# Antibody variants against a DUF5133 domain-containing protein from Streptantibioticus silvisoli

Target sequence: MLQPRPTILRGLVQRFEDRRAAYSATGTAETRQQMNDAAYTLCVTTGTRDIDTALMIARRLISLTPAPTPTAEPEPDPTPA

Starting antibody Fv, numbered sequentially along each chain: VH: EVQLVESGGGVVQPGRSLRLSCAASEFTFSNYIMHWVRQAPGKGLEWVALISLDGSNKYYADSVKGRFTISRDNSKNTLYLQMNSLRAEDTAVYYCARDWANGKIGEPDNEVWGQGTTVTVSS VL: EIVMTQSPAFMSATPGDKVNISCKASQDISKWVNWYQQKPGEAAIFIIQEASKRVPGISPRFSGSGYGTDFTLTINNIESEDAAYYFCLQDSKLPRTFGGGTKVEIK

A model of the two together, with the target as the first chain:
Amino acid sequence: MLQPRPTILRGLVQRFEDRRAAYSATGTAETRQQMNDAAYTLCVTTGTRDIDTALMIARRLISLTPAPTPTAEPEPDPTPA
Amino acid sequence: EVQLVESGGGVVQPGRSLRLSCAASEFTFSNYIMHWVRQAPGKGLEWVALISLDGSNKYYADSVKGRFTISRDNSKNTLYLQMNSLRAEDTAVYYCARDWANGKIGEPDNEVWGQGTTVTVSS
Amino acid sequence: EIVMTQSPAFMSATPGDKVNISCKASQDISKWVNWYQQKPGEAAIFIIQEASKRVPGISPRFSGSGYGTDFTLTINNIESEDAAYYFCLQDSKLPRTFGGGTKVEIK
Repeated sequence: MLQPRPTILRGLVQRFEDRRAAYSATGTAETRQQMNDAAYTLCVTTGTRDIDTALMIARRLISLTPAPTPTAEPEPDPTPA
Repeated sequence: EVQLVESGGGVVQPGRSLRLSCAASEFTFSNYIMHWVRQAPGKGLEWVALISLDGSNKYYADSVKGRFTISRDNSKNTLYLQMNSLRAEDTAVYYCARDWANGKIGEPDNEVWGQGTTVTVSS
Repeated sequence: EIVMTQSPAFMSATPGDKVNISCKASQDISKWVNWYQQKPGEAAIFIIQEASKRVPGISPRFSGSGYGTDFTLTINNIESEDAAYYFCLQDSKLPRTFGGGTKVEIK
């Protein structure tokens, strides 16, 4: 049984939130459709039937996994004793 | 089930003010754009105003711009319409409406209207 | 502002008829038309979204079609409970605008 990766879930939540903001700012049918499409994708990915439940599950799964580590320079080789 | 209940209508003289309220229940109010629609006696429907999710954006029909103010209090699940400088042509039943937005798999998130509240503006 | 011209303003139908109601937009609005039914003394209810998508719970006798500027609501096998006003609405651009309505009576 496949479970969505947290990195995928973070992207889907961000896309939904961006589209919801656009709908809220414009009040037009096209932005509503874009938000609804993002909501549908998140529902399917989380195995849920509504966006509120999908967001709750996605955010919980994201919070259980640490954020990606920032890019770091390679560590120097340890010196053998 | 989703419910919208309007109140605050009445009979007033031209030039006076009224404030309409719409109490929302059985859904997450802050997730929905809300709007007002009115219907003059024996006439068709006219869209009046729309307000964004957090209340930061407000849009009006030209017929009411500058006289009406839409607002919302998401902590009280309530939509408002402040109607100033009322005119005879504002006489109508005023409906509160929830825009449809988030889809549910197998069950859509429908646009819902309240039962309406009547405003009569006459001398 | 987008003008929605609805026709006819009034029609009378016999049970079992197929009824067509036209709504024409003054400019291209893609599929962004909704249809509403309003029975006397009641608030309107949402029956068709996005020109052709029937709202769940609405009888399959109702259908919608059109794209761009010309839109049609069709009621197949009309029944006495379908006597109502029918309105189109565009929500492509603000302000949202309704058609003038069509009163359907059943004889």

All structures here are computed, and the effect of each change is inferred from them rather than measured.

## Light-chain R96Y

In the starting design, our first baseline, light-chain Arg96 hydrogen-bonds to the backbone of target Gly27 but lies near the similarly charged target Arg32. What happens with a neutral tyrosine?

Prediction: The change weakens binding. Tyrosine keeps the hydrogen bond, packs against Gly27 and removes the like-charge pairing, so the contacts do not explain the loss.

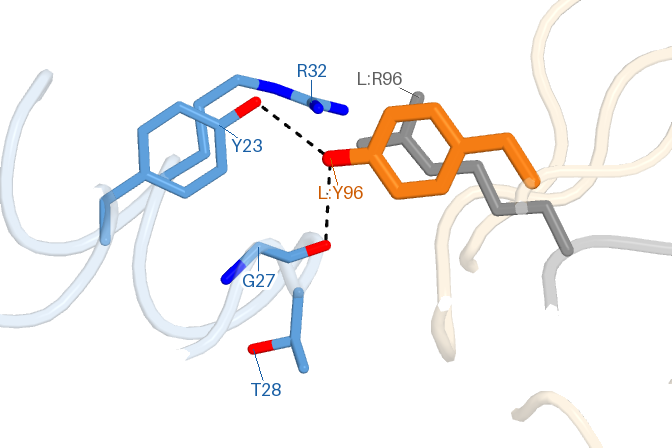
Light-chain R96Y near Gly27 and Arg32, with the old side chain gray, the new one orange and target residues blue. The close-ups each come from a single predicted structure, whose polar contacts are dashed; only those that persist from model to model count as bonds in the text.

## Heavy-chain G103P

Heavy-chain Gly103, in CDR-H3, grazes target Asn36, Arg49 and Asp50. How does a rigid proline fare?

Prediction: Binding is essentially unchanged. Proline packs against Asn36 without evident benefit, and glycine stays.

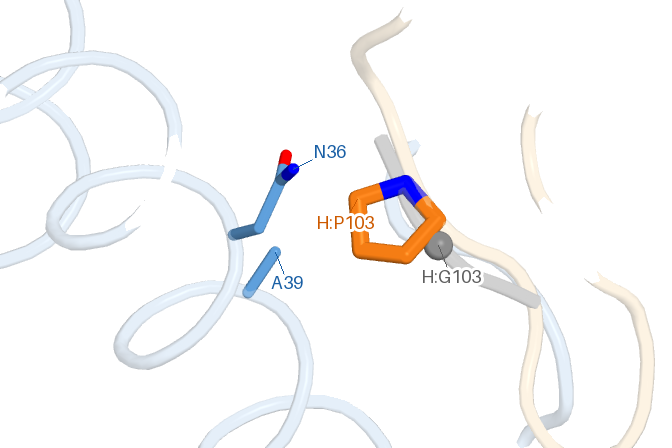
Heavy-chain G103P beside target Asn36 and Ala39.

## Heavy-chain L53S

Heavy-chain Leu53, in CDR-H2, rests against target Arg20 and Ser24, and its backbone hydrogen-bonds to Ser24. What does a small, polar serine do here?

Prediction: The calculation strongly disfavors it and finds no reliable binding arrangement. Leucine's nonpolar bulk probably helps seat the loop against this helix.

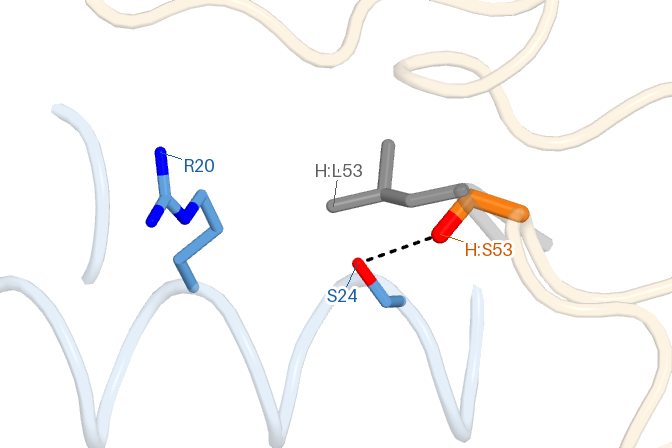
Heavy-chain L53S with target Arg20 and Ser24.

## Light-chain E50L + L94I + R96Y

Light-chain Glu50 has no lasting target contact, Leu94 brushes target Thr26 and Gly27, and Arg96 bonds to Gly27. What if all three become more hydrophobic?

Prediction: Binding is greatly impaired, and the antibody's placement becomes uncertain. R96Y alone is less harmful, suggesting that one or both of the other changes add to the damage.

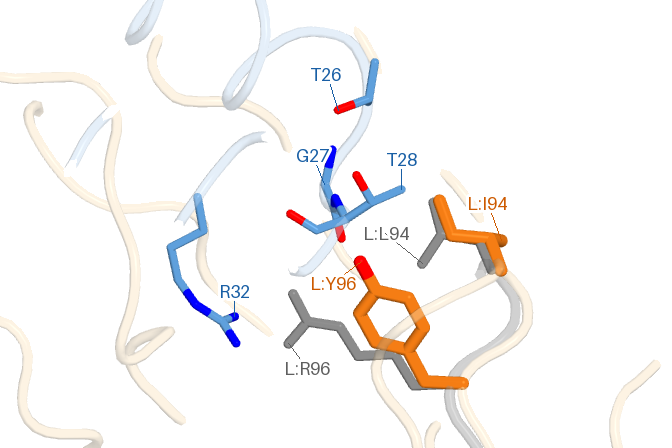
Light-chain R96Y + L94I, overlaid on the earlier design's pose, near target Thr26, Gly27 and Arg32.

## Heavy-chain A101I

Heavy-chain Ala101 only just reaches target Arg32, Met35 and Asn36. How does the larger isoleucine compare?

Prediction: It improves binding and enters the baseline. Isoleucine packs against target Tyr23, Arg32 and Met35, likely covering nonpolar surface that alanine is too short to bury.

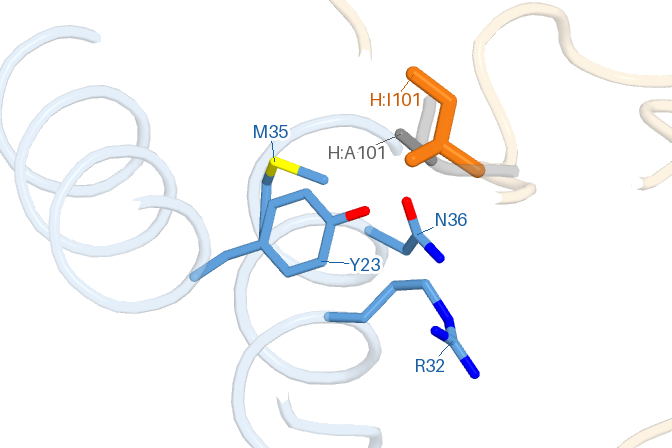
Heavy-chain A101I among target Tyr23, Arg32, Met35 and Asn36.

## Heavy-chain S52H + L53F + G103A

Heavy-chain Ser52 and Leu53 both touch target Ser24, while Gly103 now shares a backbone hydrogen bond with target Ile51. What follows from enlarging all three?

Prediction: The variant is expected to hurt badly, and no dependable complex emerges. Two rings may crowd the helix around Ser24, though no single change can be blamed.

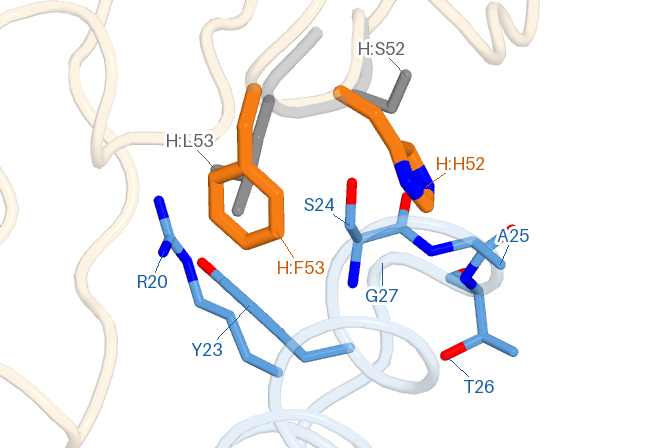
Heavy-chain L53F + S52H, superimposed on the earlier design's pose, near target Arg20, Tyr23 and Ser24.

## Light-chain L94S

Light-chain Leu94 skims the target's turn at Thr26 and Gly27. What does serine do in its place?

Prediction: The calculation favors it, and the baseline adopts it. Serine itself hardly touches Thr26, but heavy-chain Asn57 and Tyr59 gain packing on target Ala25 and Thr26, respectively, and the heavy-chain Trp100 backbone bonds to target Arg32. Removing bulk may let these neighbors settle closer.

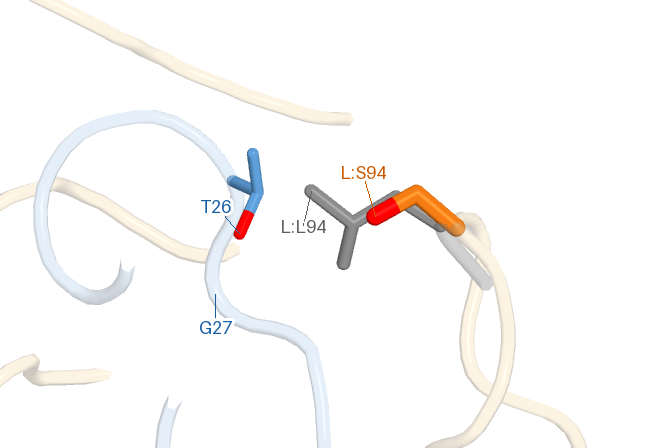
Light-chain L94S beside target Thr26 and Gly27.

## Heavy-chain W100Y + N102F + light-chain I29V

Heavy-chain Trp100 and Asn102 pack against target Arg32 and Asn36, respectively, each with a backbone hydrogen bond. Light-chain Ile29 makes no stable target contact. How does this combination fare?

Prediction: The effect is about neutral, so the baseline stands. Tyr100 still engages Arg32, and Phe102 extends to target Ala39, Tyr40, Cys43 and Ile51. However, heavy-chain Gly103 loses its bond to Ile51 and heavy-chain Lys104 leaves target Asp50, so gains and losses may cancel.

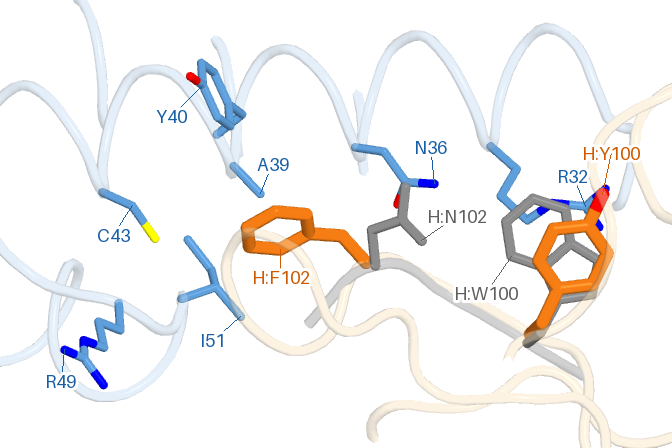
Heavy-chain N102F + W100Y with target Arg32, Asn36, Tyr40 and Cys43.

## Light-chain R96N

Light-chain Arg96 still bonds to target Gly27 near target Arg32. What about a short, neutral asparagine?

Prediction: Binding weakens sharply. Asparagine has no sustained target contact, and the heavy-chain Trp100 backbone loses its bond to Arg32. Reaching Gly27 seems important, although tyrosine's result suggests that arginine offers something more.

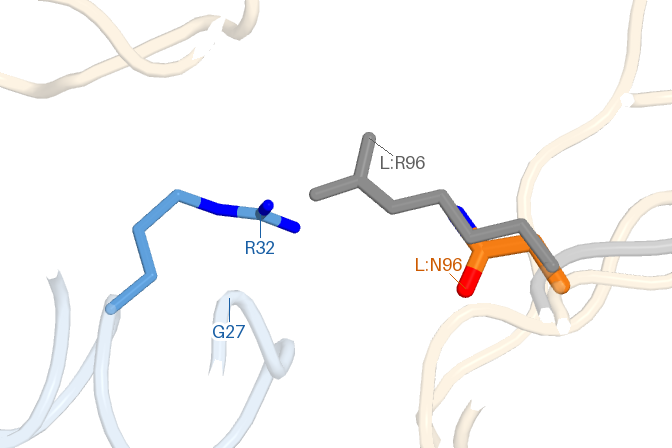
Light-chain R96N with target Gly27 and Arg32.

## Heavy-chain I33Q + W100D + N102S

Heavy-chain Ile33, Trp100 and Asn102 lie against target Tyr23, Arg32 and Asn36, respectively. What happens with glutamine, aspartate and serine?

Prediction: The set is heavily disfavored, leaving no trustworthy binding mode. Aspartate could in principle pair with Arg32, but the combined loss of nonpolar packing plausibly matters more.

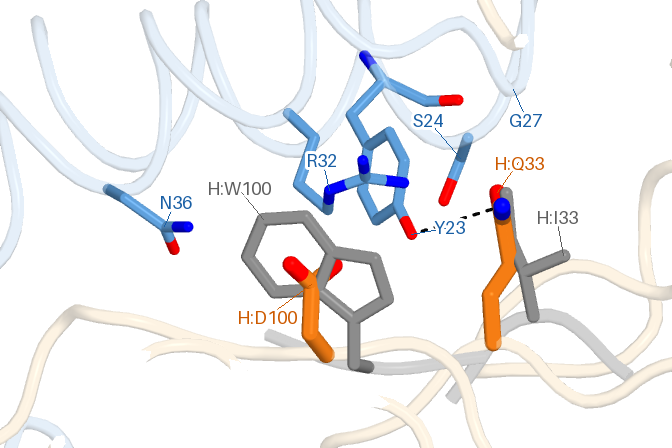
Heavy-chain I33Q + W100D near target Tyr23 and Arg32.

## Heavy-chain N31K + N102F + light-chain D91E

Heavy-chain Asn31 hydrogen-bonds to target Arg20, and Asn102 contacts target Asn36. Light-chain Asp91 touches and backbone-bonds to target Ala29 while forming a salt bridge with target Arg32. What do these changes do together?

Prediction: They strengthen binding, and all three join the baseline. Lys31 forms a salt bridge with target Asp52, Phe102 spreads over Asn36, Ala39, Tyr40 and Cys43, and Glu91 retains the backbone bond and salt bridge. Light-chain Ser94 also gains hydrogen bonds to the target backbone at Thr26 and Gly27. Charge pairing and broader packing may both help, but their shares cannot be separated here.

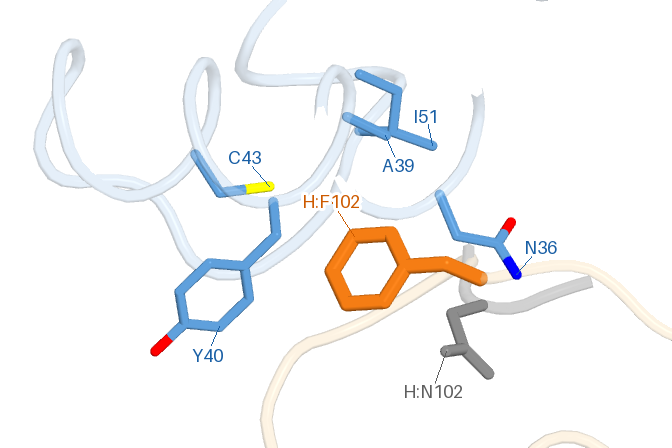
Heavy-chain N102F against target Asn36, Ala39, Tyr40 and Cys43.

## Heavy-chain I101V + F102S + light-chain S94R

Heavy-chain Ile101 packs on target Tyr23 and Met35, Phe102 covers the helix from Asn36 to Cys43, and light-chain Ser94 bonds to target Thr26 and Gly27. What if the first two shrink and the third grows?

Prediction: This impairs binding severely. Val101 keeps the same partners, but Ser102 touches only Asn36, and Arg94 bonds only to Thr26. Lost aromatic packing and crowding at the turn are both plausible causes.

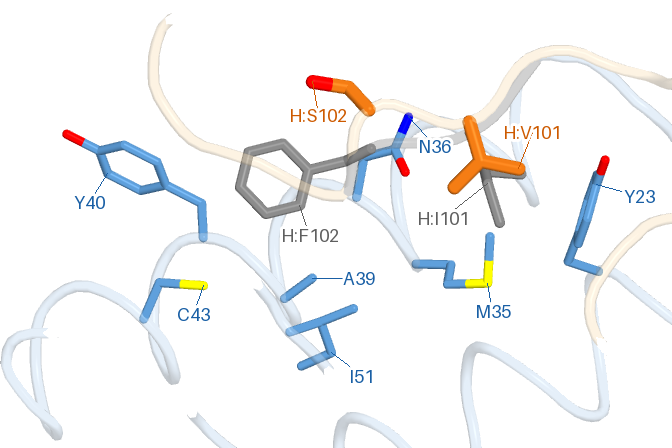
Heavy-chain F102S + I101V with target Tyr23, Met35, Asn36 and Tyr40.

## Light-chain V33L

Light-chain Val33, in CDR-L1, has no persistent contact with the target. Does leucine make a difference?

Prediction: There is no appreciable effect, probably because leucine does not engage the target either. Valine remains.

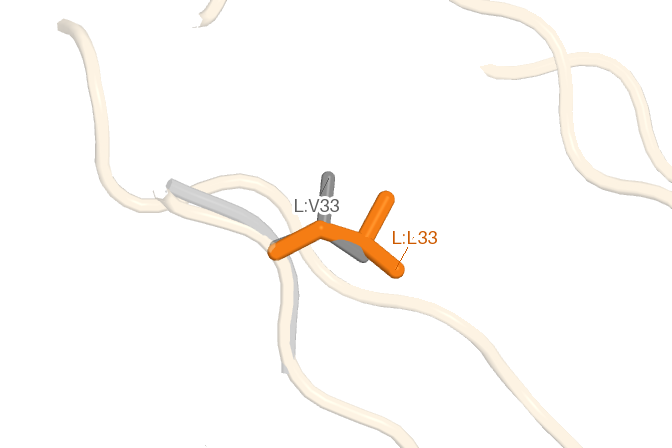
Light-chain V33L, with no target residue near enough to draw.

## Light-chain K31T

Light-chain Lys31 lightly touches target Gln33. How does the shorter, uncharged threonine compare?

Prediction: The calculation is indifferent, and lysine stays. The glancing contact disappears, suggesting that it contributes little.

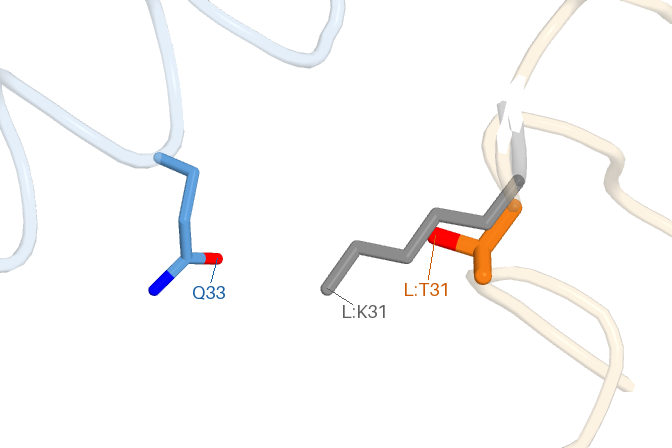
Light-chain K31T near target Gln33.

## Heavy-chain G106Y

Heavy-chain Gly106 forms no regular target contact. What does adding a tyrosine ring do?

Prediction: It neither helps nor hurts noticeably and is not kept. Heavy-chain Phe102 gains contact with target Ile51, but the tyrosine itself finds no partner on the target.

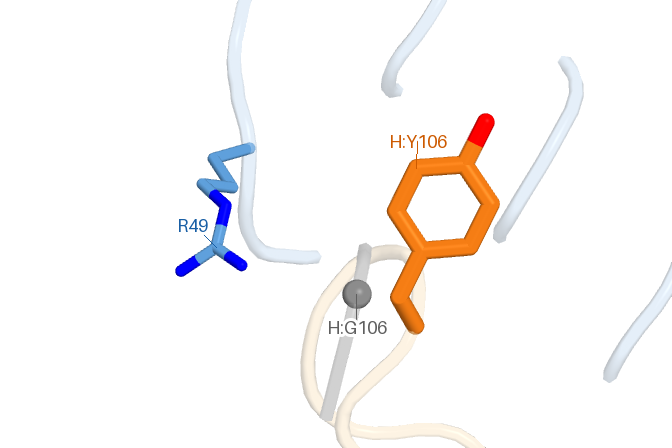
Heavy-chain G106Y near target Arg49.

## Heavy-chain I33P

Heavy-chain Ile33 packs against target Tyr23. What happens with proline, which is also nonpolar?

Prediction: Binding suffers greatly. Proline still touches Tyr23, but hydrogen bonds from heavy-chain Leu53 to target Ser24 and from light-chain Ser94 to target Gly27 vanish. Its constrained backbone may shift the surrounding loops.

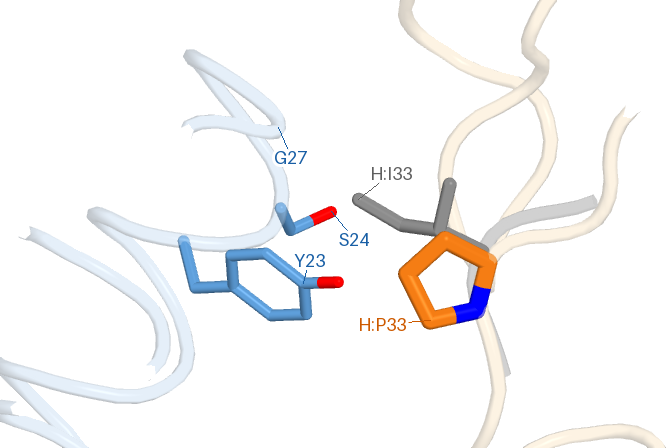
Heavy-chain I33P with target Tyr23, Ser24 and Gly27.

## Heavy-chain F102Y

Heavy-chain Phe102 lies across target Asn36, Ala39, Tyr40 and Cys43. What does an added hydroxyl do?

Prediction: It is expected to hurt. Tyrosine keeps only the Asn36 contacts, and heavy-chain Gly103 loses its bond to target Ile51. The hydroxyl probably fits poorly in this largely nonpolar patch, displacing the ring.

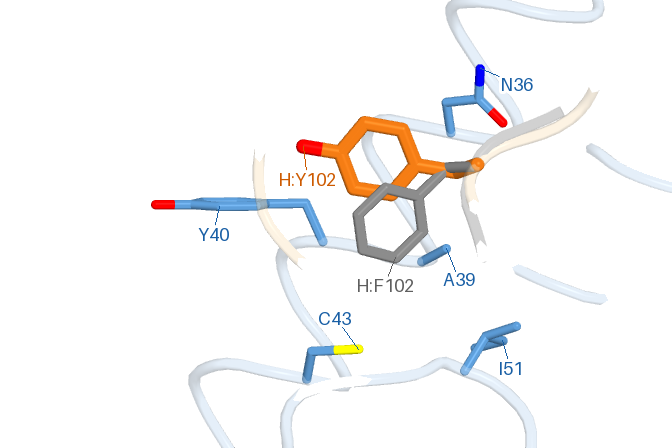
Heavy-chain F102Y near target Asn36, Ala39, Tyr40, Cys43 and Ile51.

## The resulting design

The best design carries heavy-chain N31K + A101I + N102F and light-chain D91E + L94S. The calculation favors it over the start by a wide margin and models its interface with confidence.

Final sequence: VH: EVQLVESGGGVVQPGRSLRLSCAASEFTFSKYIMHWVRQAPGKGLEWVALISLDGSNKYYADSVKGRFTISRDNSKNTLYLQMNSLRAEDTAVYYCARDWIFGKIGEPDNEVWGQGTTVTVSS VL: EIVMTQSPAFMSATPGDKVNISCKASQDISKWVNWYQQKPGEAAIFIIQEASKRVPGISPRFSGSGYGTDFTLTINNIESEDAAYYFCLQESKSPRTFGGGTKVEIK

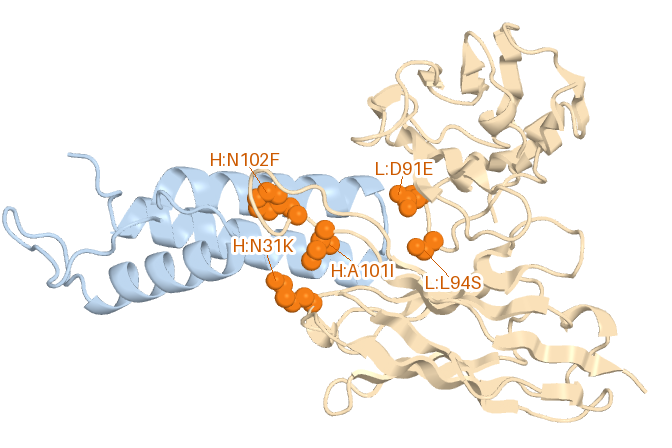
The final complex, with the target pale blue, the antibody pale orange and side chains that differ from the start as orange spheres.

## What this target wants

The predictions favor nonpolar side chains against the target's helices. On the heavy chain, these are Ile33 on Tyr23, Leu53 on Arg20 and Ser24, Ile101 on Tyr23 and Met35, and Phe102 on the patch around Ala39, Tyr40 and Cys43. An aromatic ring at heavy-chain position 100 covers target Arg32.

At the target's Thr26–Gly27 turn, they favor a small light-chain Ser94 and a long light-chain Arg96, both bonding to the backbone. The favored design also pairs target Arg32 with acidic heavy-chain Asp99 and light-chain Glu91, and target Asp52 with heavy-chain Lys31, though no variant tests these salt bridges alone.

The calculation disfavors proline at heavy-chain 33, serine at 53 and tyrosine at 102, as well as tyrosine or asparagine at light-chain 96. Changes at the fringe, at light-chain 31 and 33 or heavy-chain 106, are predicted to offer little.